# A nanobody at the surface of a Microbacterium cysteine hydrolase

The nanobody covers a helical stretch and neighbouring loops of a cysteine hydrolase family protein from Microbacterium sp. kSW2-24. Much of this surface is nonpolar, with an arginine and a glutamine among its polar features.

Target: MPLAPLDENVALIVVDLQVATAPRMEQDTLERVVANTNTLAAAFRASGKPVVVATVSGSVPGRTEMTKAHGVSTVPAGGDAPLPSLVTDAADIRIRRAPWSAFAGSDLHDQLSRRGVTQVVVTGVATSIGVESTARDAYALGYSVALPADAVMDFRPDVGAAHLAQIVPLLAEVTTTEELVAALGASGR

Starting nanobody: QVQLQESGGGLVQAGGSLRLSCAASGTTSSILMTGWYRQAPGKEREFVAAIFRSGSTEYADSVKGRFTISRDNAKNTVYLQMNSLKPEDTAVYYCAVAVPPGNSPLAEYYWGQGTQVTVSS

Predicted starting complex, target first:
């Protein structure tokens, strides 16, 4: 299905393109995800639309199979910094949080609500984790969600592909960087 | 499981050069990335440069064009060539490696003890 027209008050949410998440990602694909995210962020800023840069920092207390096997995972010093190759701006909304979702443990919803935002575009890593958690929370909070498939990735490609095919369509429109840039240009008339 | 030994720090005048080395031993086949971080007195530790298993590199904006990270796989050693050094480059430099911790999107990090770099004006 073609991408529907974007809402007037749409924001971009960049999820966890940061020093600590990069080592797990296939690097050529990560470069493309970062490049596509930079293209979208520039288009959003040029159109006067908010850009959110979210990074994971800290940990949450729940017991899991992973914490049993490896202990509590923490972000190392400096690891919550956005990747240097990700272009950021002083006007960007900055979110640092411990839970997977950019909306959990943060004031993101309050900040977007005050700006009248009704739709979010979600990019970054990992498709099945921070990206999906953020998209799922946005949907539950009443946002329309769009997700450019060429600006998300997972360190487990088959898992990412399954989520894009089977879960994300229940929460969002699946689109591309090119379609979103075109849609921003059309809405900006 | 991975042990790191930094070397090559020291005192140098502004405009000078140093080469830091980070030699890795232990279970090195699992290393996804080796990076350099630095911490100046009273400041937070900050990212400097990284080289990934693929050979791709990342640099902090403050060091681009002056610092070069490289790898010798035969020696399990990563180098940071630091040229055109400035007093603000004065810090303890830490080597870190990232290894996979199973199914987490975050890598597990192992750190060296650090090596002091002092740039005098």
């Amino acid at each position: 299905m073609p991408l529907a027209p974007l809402d007037e008050n749409v924001a971009l949410i960049v999820v966890d393109l940061q020093v600590a998440t990069a080592p797990r990602m296939e690097q050529d694909t990560l470069e493309r995800v970062v490049a596509n995210t930079n293209t979208l962020a520039a288009a959003f800023r040029a159109s006067g639309k908010p850009v959110v840069v979210a990074t994971v920092s800290g940990s949450v207390p729940g017991r899991t199979e992973m914490t049993k096997a490896h202990g509590v995972s923490t972000v190392p010093a400096g690891g919550d910094a956005p990747l240097p190759s990700l272009v950021t701006d002083a006007a960007d909304i900055r979110i640092r949080r411990a839970p997977w979702s950019a909306f959990a443990g943060s004031d993101l919803h309050d900040q977007l609500s005050r700006r009248g935002v009704t739709q979010v575009v979600v990019t970054g890593v990992a498709t099945s984790i921070g990206v999906e958690s953020t998209a799922r929370d946005a949907y539950a909070l009443g946002y329309s969600v769009a997700l450019p498939a060429d600006a998300v990735m997972d360190f487990r490609p088959d898992v990412g592909a399954a989520h894009l095919a089977q879960i994300v369509p229940l929460l969002a429109e699946v689109t591309t960087t090119e379609e979103l840039v075109a849609a921003l240009g059309a809405s900006g008339r | 499981q991975v042990q790191l030994q930094e070397s090559g720090g020291g005192l140098v005048q502004a405009g000078g050069s140093l080469r830091l080395s980070c030699a890795a031993s232990g279970t090195t086949s699992s290393i996804l990335m080796t990076g350099w971080y630095r911490q100046a007195p009273g400041k937070e530790r900050e990212f400097v440069a990284a080289i990934f298993r693929s050979g791709s590199t990342e640099y902090a904006d403050s060091v681009k064009g002056r610092f070069t990270i490289s790898r010798d796989n035969a020696k399990n050693t990563v180098y940071l060539q630091m040229n055109s050094l400035k007093p603000e480059d004065t810090a303890v430099y830490y080597c870190a490696v990232a290894v996979p911790p199973g199914n987490s999107p975050l890598a597990e990090y192992y750190w060296g003890q650090g090596t002091q770099v002092t740039v005098s004006s």

Residues are numbered sequentially along each chain, without an antibody numbering scheme. Every structure and binding change here is a computed prediction, not an observation.

At the start, the binder's CDR1 and CDR2 gather around target Ala22, Pro23, Arg24 and Gln27. CDR3 hydrogen-bonds to Arg24 through its backbone and reaches target Ile129 and Phe155, while the framework covers Val19. Each mutant alters the binder and is compared with the baseline, the best design so far.

## Around the target's Pro23 helix and Pro84 loop

With E58M, the modelled interaction gets stronger. In CDR2, Glu58 hydrogen-bonds to target Ser85, whereas methionine rests against Leu83 and Pro84. A flexible nonpolar chain probably suits that patch better than a carboxylate. Met58 joins the baseline.

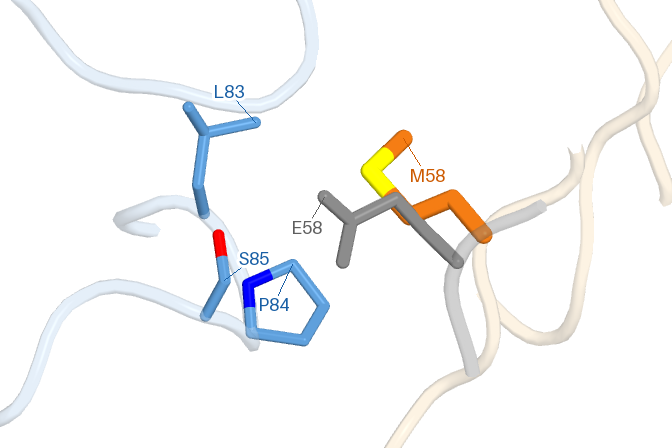
E58M beside target Leu83, Pro84 and Ser85, with the old side chain gray, the new one orange and target residues blue. Throughout, dashed lines are the polar contacts of just the one model drawn; the discussion ignores those that don't recur across predictions.

L32V comes out far behind in the prediction. Leu32 of CDR1 lies against target Pro23 and Arg24, and with valine the model finds no reliable binding arrangement. The shorter side chain may fail to reach them.

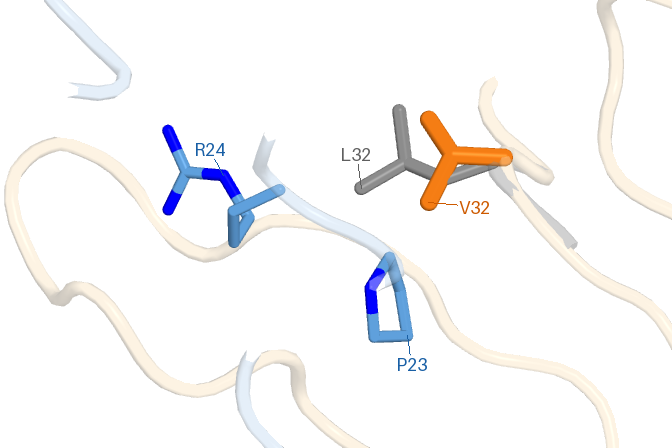
L32V with target Pro23 and Arg24.

M33W/F52Y is expected to hurt. Met33 in CDR1 touches target Pro23, and Phe52 in CDR2 covers Ala22, Pro23 and Gln27. Both changes add bulk around the same proline, but the mutant's placement is too uncertain to show a clash.

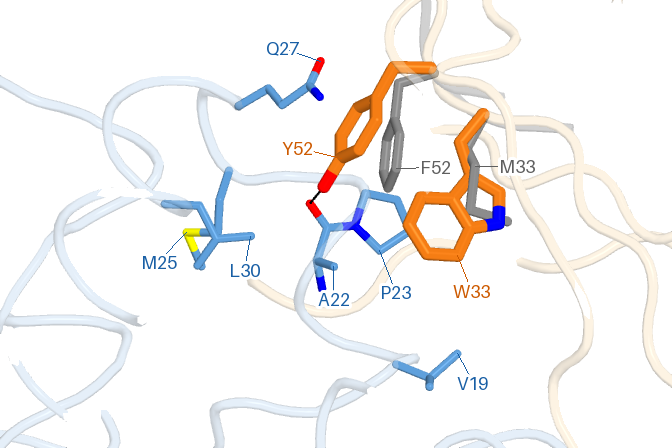
M33W/F52Y near target Val19, Ala22, Pro23 and Gln27.

M58Y/P105W scores below the baseline. It puts large rings where Met58 meets target Leu83 and Pro84, and where CDR3's Pro105 meets Ile129 and Phe155. The modelled complex is unreliable, and either change could be responsible.

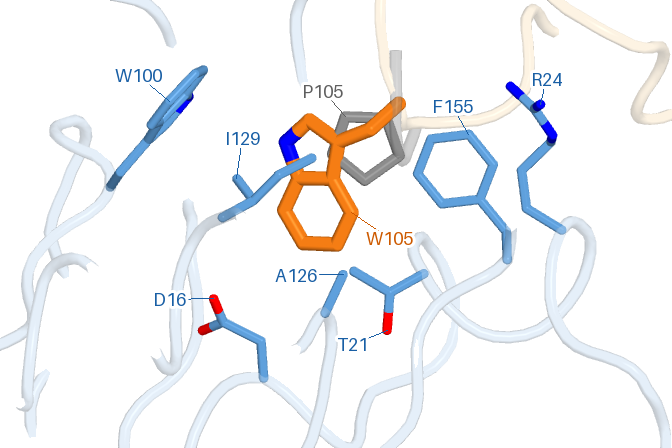
P105W near target Thr21, Trp100, Ile129 and Phe155.

S56G is less likely to bind, by the model. Ser56 in CDR2 touches target Gln27. Glycine removes that side chain and may loosen the loop, though no trustworthy pose emerges to confirm this.

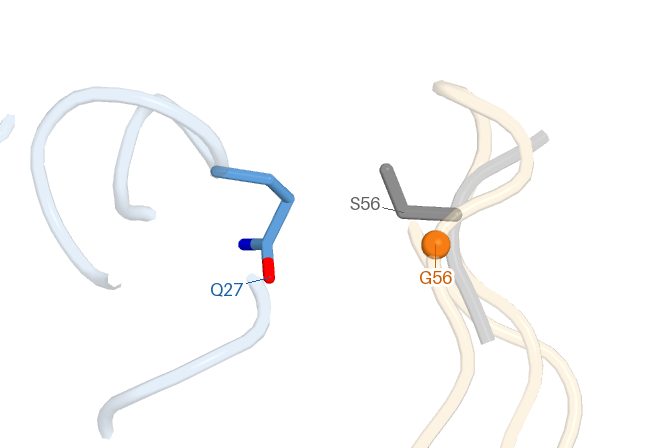
S56G beside target Gln27.

For L32Y/F52N, the modelled interaction gets weaker. The pair enlarges the binder residue against target Pro23 and Arg24 and removes the ring covering Ala22, Pro23 and Gln27. Either could spoil the fit, and the mutant's position remains uncertain.

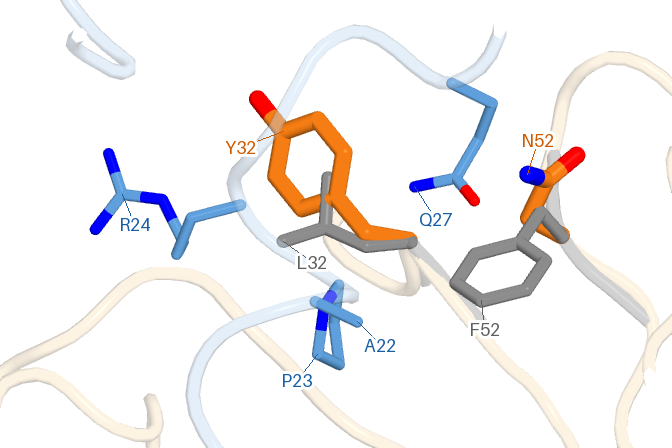
L32Y/F52N laid onto the earlier design's pose, with target Ala22, Pro23, Arg24 and Gln27.

M33W alone comes out behind in the prediction. Methionine's contact with target Pro23 gives way to an ill-defined complex, suggesting that this baseline does not readily accommodate the rigid indole.

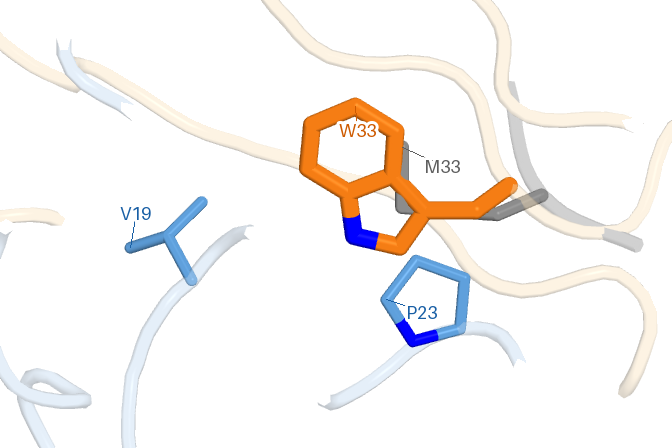
M33W with target Val19 and Pro23.

F52D/S56N is expected to hurt badly. Both CDR2 residues border target Gln27, and the model cannot place the mutant dependably. Putting a charge where a ring covered Ala22 and Pro23 is plausibly costly, but asparagine may contribute too.

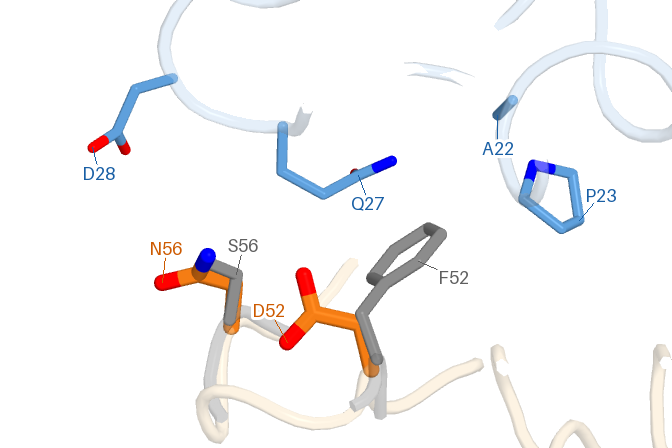
F52D/S56N near target Ala22, Pro23, Gln27 and Asp28.

## CDR3 and its neighbours across the helix

F52Y/P101L scores far above the baseline. Tyr52 keeps phenylalanine's contacts with target Ala22, Pro23 and Gln27. In CDR3, Pro101's backbone hydrogen bond to target His70 is replaced by leucine lying against that histidine. Added nonpolar contact or a freer backbone could help, but the credit cannot be divided between the changes. Both are carried forward.

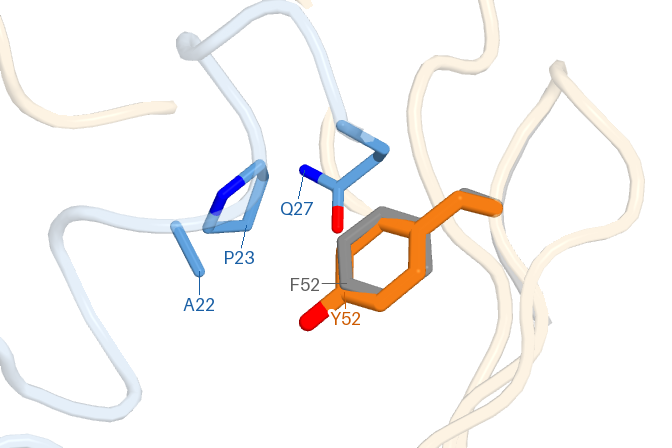
F52Y with target Ala22, Pro23 and Gln27.

Y109F is expected to hurt. This CDR3 ring keeps target Pro76 and adds Val19 and Ala20, while binder Ala107 gains a backbone hydrogen bond to Ala20 and touches Pro23. Binder Ser56, however, loses Gln27. Removing the hydroxyl seems to shift the fit, and the contacts do not clearly explain the loss.

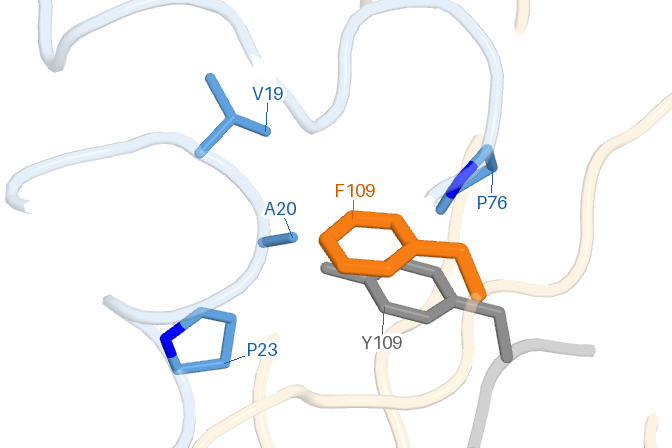
Y109F with target Val19, Ala20, Pro23 and Pro76.

With L32F/S104Y, the modelled interaction gets much weaker. Phe32 still meets target Pro23 and Arg24. In CDR3, Tyr104 retains serine's backbone bond to Arg24, touches Met66 and Ser73, and hydrogen-bonds to the backbone of Thr67 and Gly71. Binder Leu106 also gains Thr21. These added contacts leave the result unexplained; either ring might bring strain.

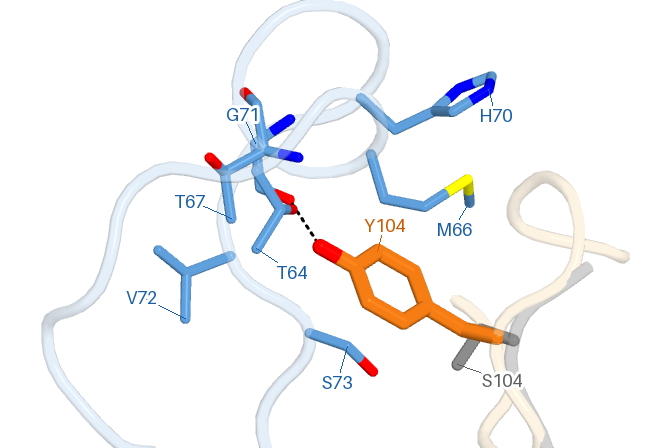
S104Y near target Met66, Thr67, Gly71 and Ser73.

M33W, now on the baseline containing Tyr52 and Leu101, scores about level with it. Tryptophan extends methionine's contact with target Pro23 to Val19 and Ala22, and binder Tyr52 gains a hydrogen bond to Ala22's backbone. The change that was unfavorable earlier is tolerated in this setting, but is not kept.

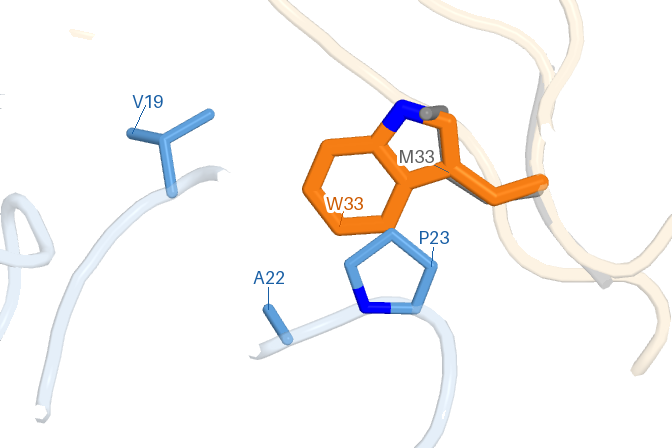
M33W with target Val19, Ala22 and Pro23.

M33W/S104R is more likely to bind, by the model. Trp33 covers target Ala22 and Pro23, and Tyr52 again bonds to Ala22. Arg104 keeps the backbone bond to target Arg24, lies along Met66 and Ser73, and hydrogen-bonds to the backbone of Met66 and Gly71. Binder Pro100 and Leu106 gain Arg24 and Thr21, respectively.

Since M33W alone was neutral, arginine appears to supply the gain, at least alongside Trp33. Its long, flexible chain can bring hydrogen-bond donors to carbonyls beyond serine's reach. Both changes enter the baseline.

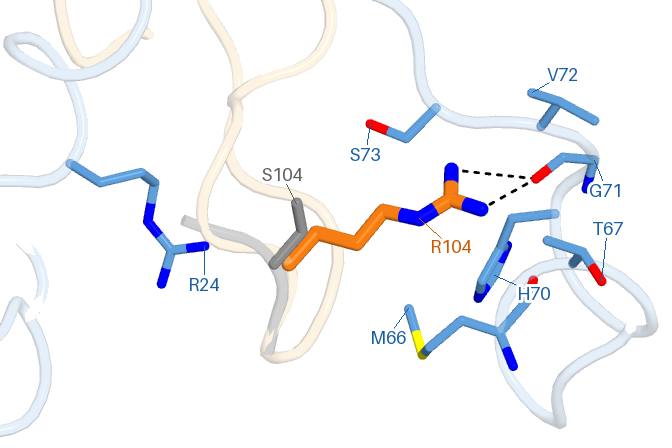
S104R near target Arg24, Met66, Gly71 and Ser73.

G102L/P105Y leaves the modelled interaction essentially unchanged. Leu102 preserves glycine's backbone bond to target Arg24 and adds Met66 and His70. Tyr105 keeps proline's partners, Ile129 and Phe155, and adds target Thr21 and Trp100. There is apparently room for bulk here, but no net benefit, so the baseline stays.

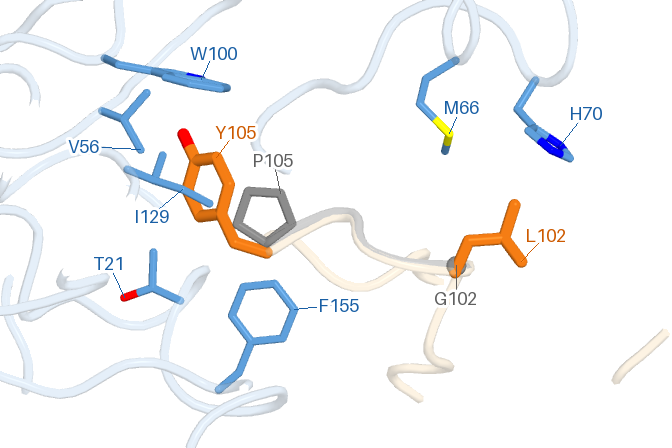
G102L/P105Y near target Thr21, Met66, His70, Trp100, Ile129 and Phe155.

## The edges of CDR2 and the CDR3 loop

S56L/L106E falls far behind in the prediction. Leu56 still touches target Gln27 but lacks the hydrogen bond serine makes in this baseline. Leu106 sits against target Ala20, Thr21 and Val75, which glutamate only grazes. Binder Trp33 loses Ala22 and Pro100 loses Arg24, and new bonds from Ala107 and Tyr109 to the target backbone do not compensate. A charge in a largely nonpolar niche is a likely cost, though neither change is isolated.

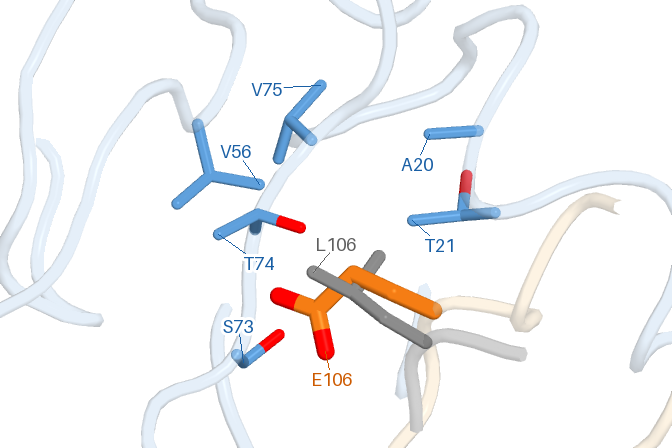
L106E near target Ala20, Thr21, Ser73 and Val75.

The double reversion Y52F/R104S scores below the baseline. Phe52 still touches target Ala22 and Gln27 but cannot hydrogen-bond to Ala22. Ser104 keeps only the backbone bond to Arg24, giving up Met66, Gly71 and Ser73. Binder Leu32 and Pro100 also lose Arg24, and Leu106 loses Thr21. This fits a useful role for arginine, while leaving the tyrosine hydroxyl's share unresolved.

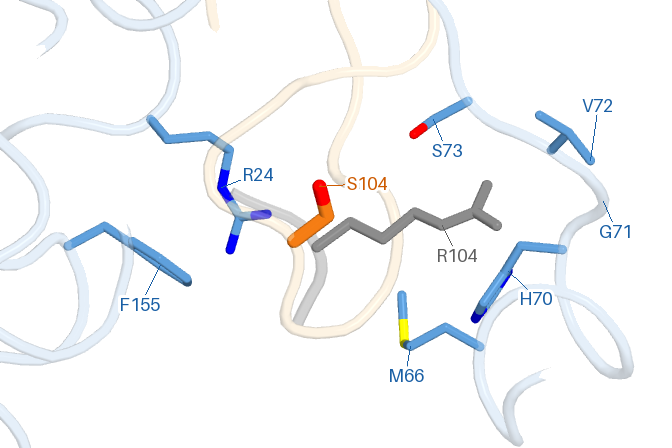
R104S near target Arg24, Met66, Gly71 and Ser73.

Y59I is expected neither to help nor to hurt, and is not kept. Either side chain at this CDR2 position only skims target Pro84, so there is probably little to gain or lose.

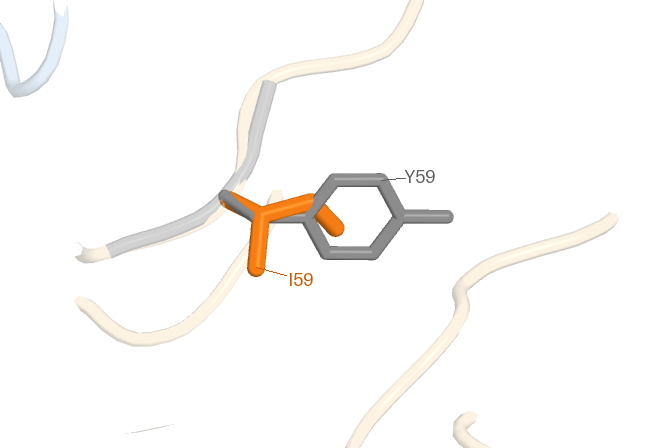
Y59I, with no target residue close enough to be drawn.

## The whole interface

The best design carries M33W/F52Y/E58M/P101L/S104R. It comes out far ahead of the starting nanobody in the prediction, with a confidently modelled interface.

Final nanobody: QVQLQESGGGLVQAGGSLRLSCAASGTTSSILWTGWYRQAPGKEREFVAAIYRSGSTMYADSVKGRFTISRDNAKNTVYLQMNSLKPEDTAVYYCAVAVPLGNRPLAEYYWGQGTQVTVSS

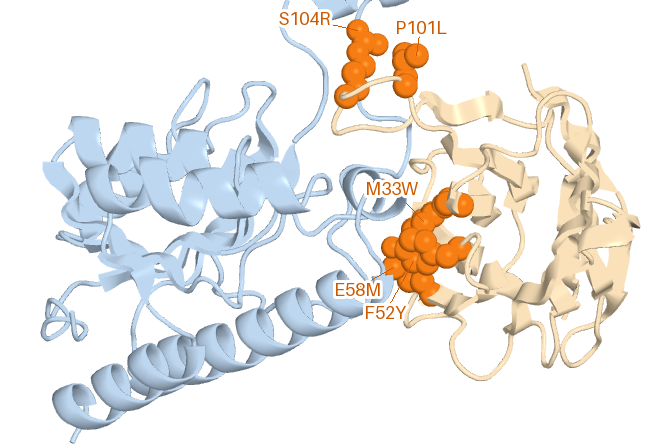
The final complex, with the target pale blue, the binder pale orange and side chains that differ from the start as orange spheres.

Along the target's Ala22–Gln27 stretch, the predictions favor leucine at binder position 32, an aromatic ring at 52 and a small polar serine at 56. Trp33 is tolerated once Tyr52 and Leu101 are present, a pair that brings a large predicted gain together. Binder Tyr37 and Phe47 cover target Val19 but are never varied.

On the flanks, the model prefers nonpolar Met58 against target Leu83 and Pro84, and long, hydrogen-bonding Arg104 toward Met66 and Gly71. The favored CDR3 also keeps its backbone bonds to target Arg24 from positions 102 and 104, Leu106 in its nonpolar niche, and Tyr109 against Pro76.

The predictions argue against shortening Leu32, removing Ser56's side chain or dropping Tyr109's hydroxyl. Rings at 32, small polar residues at 52 and a charge at 106 also look unfavorable, although they appear only in paired changes. Extra contacts alone do not ensure stronger predicted binding to this target.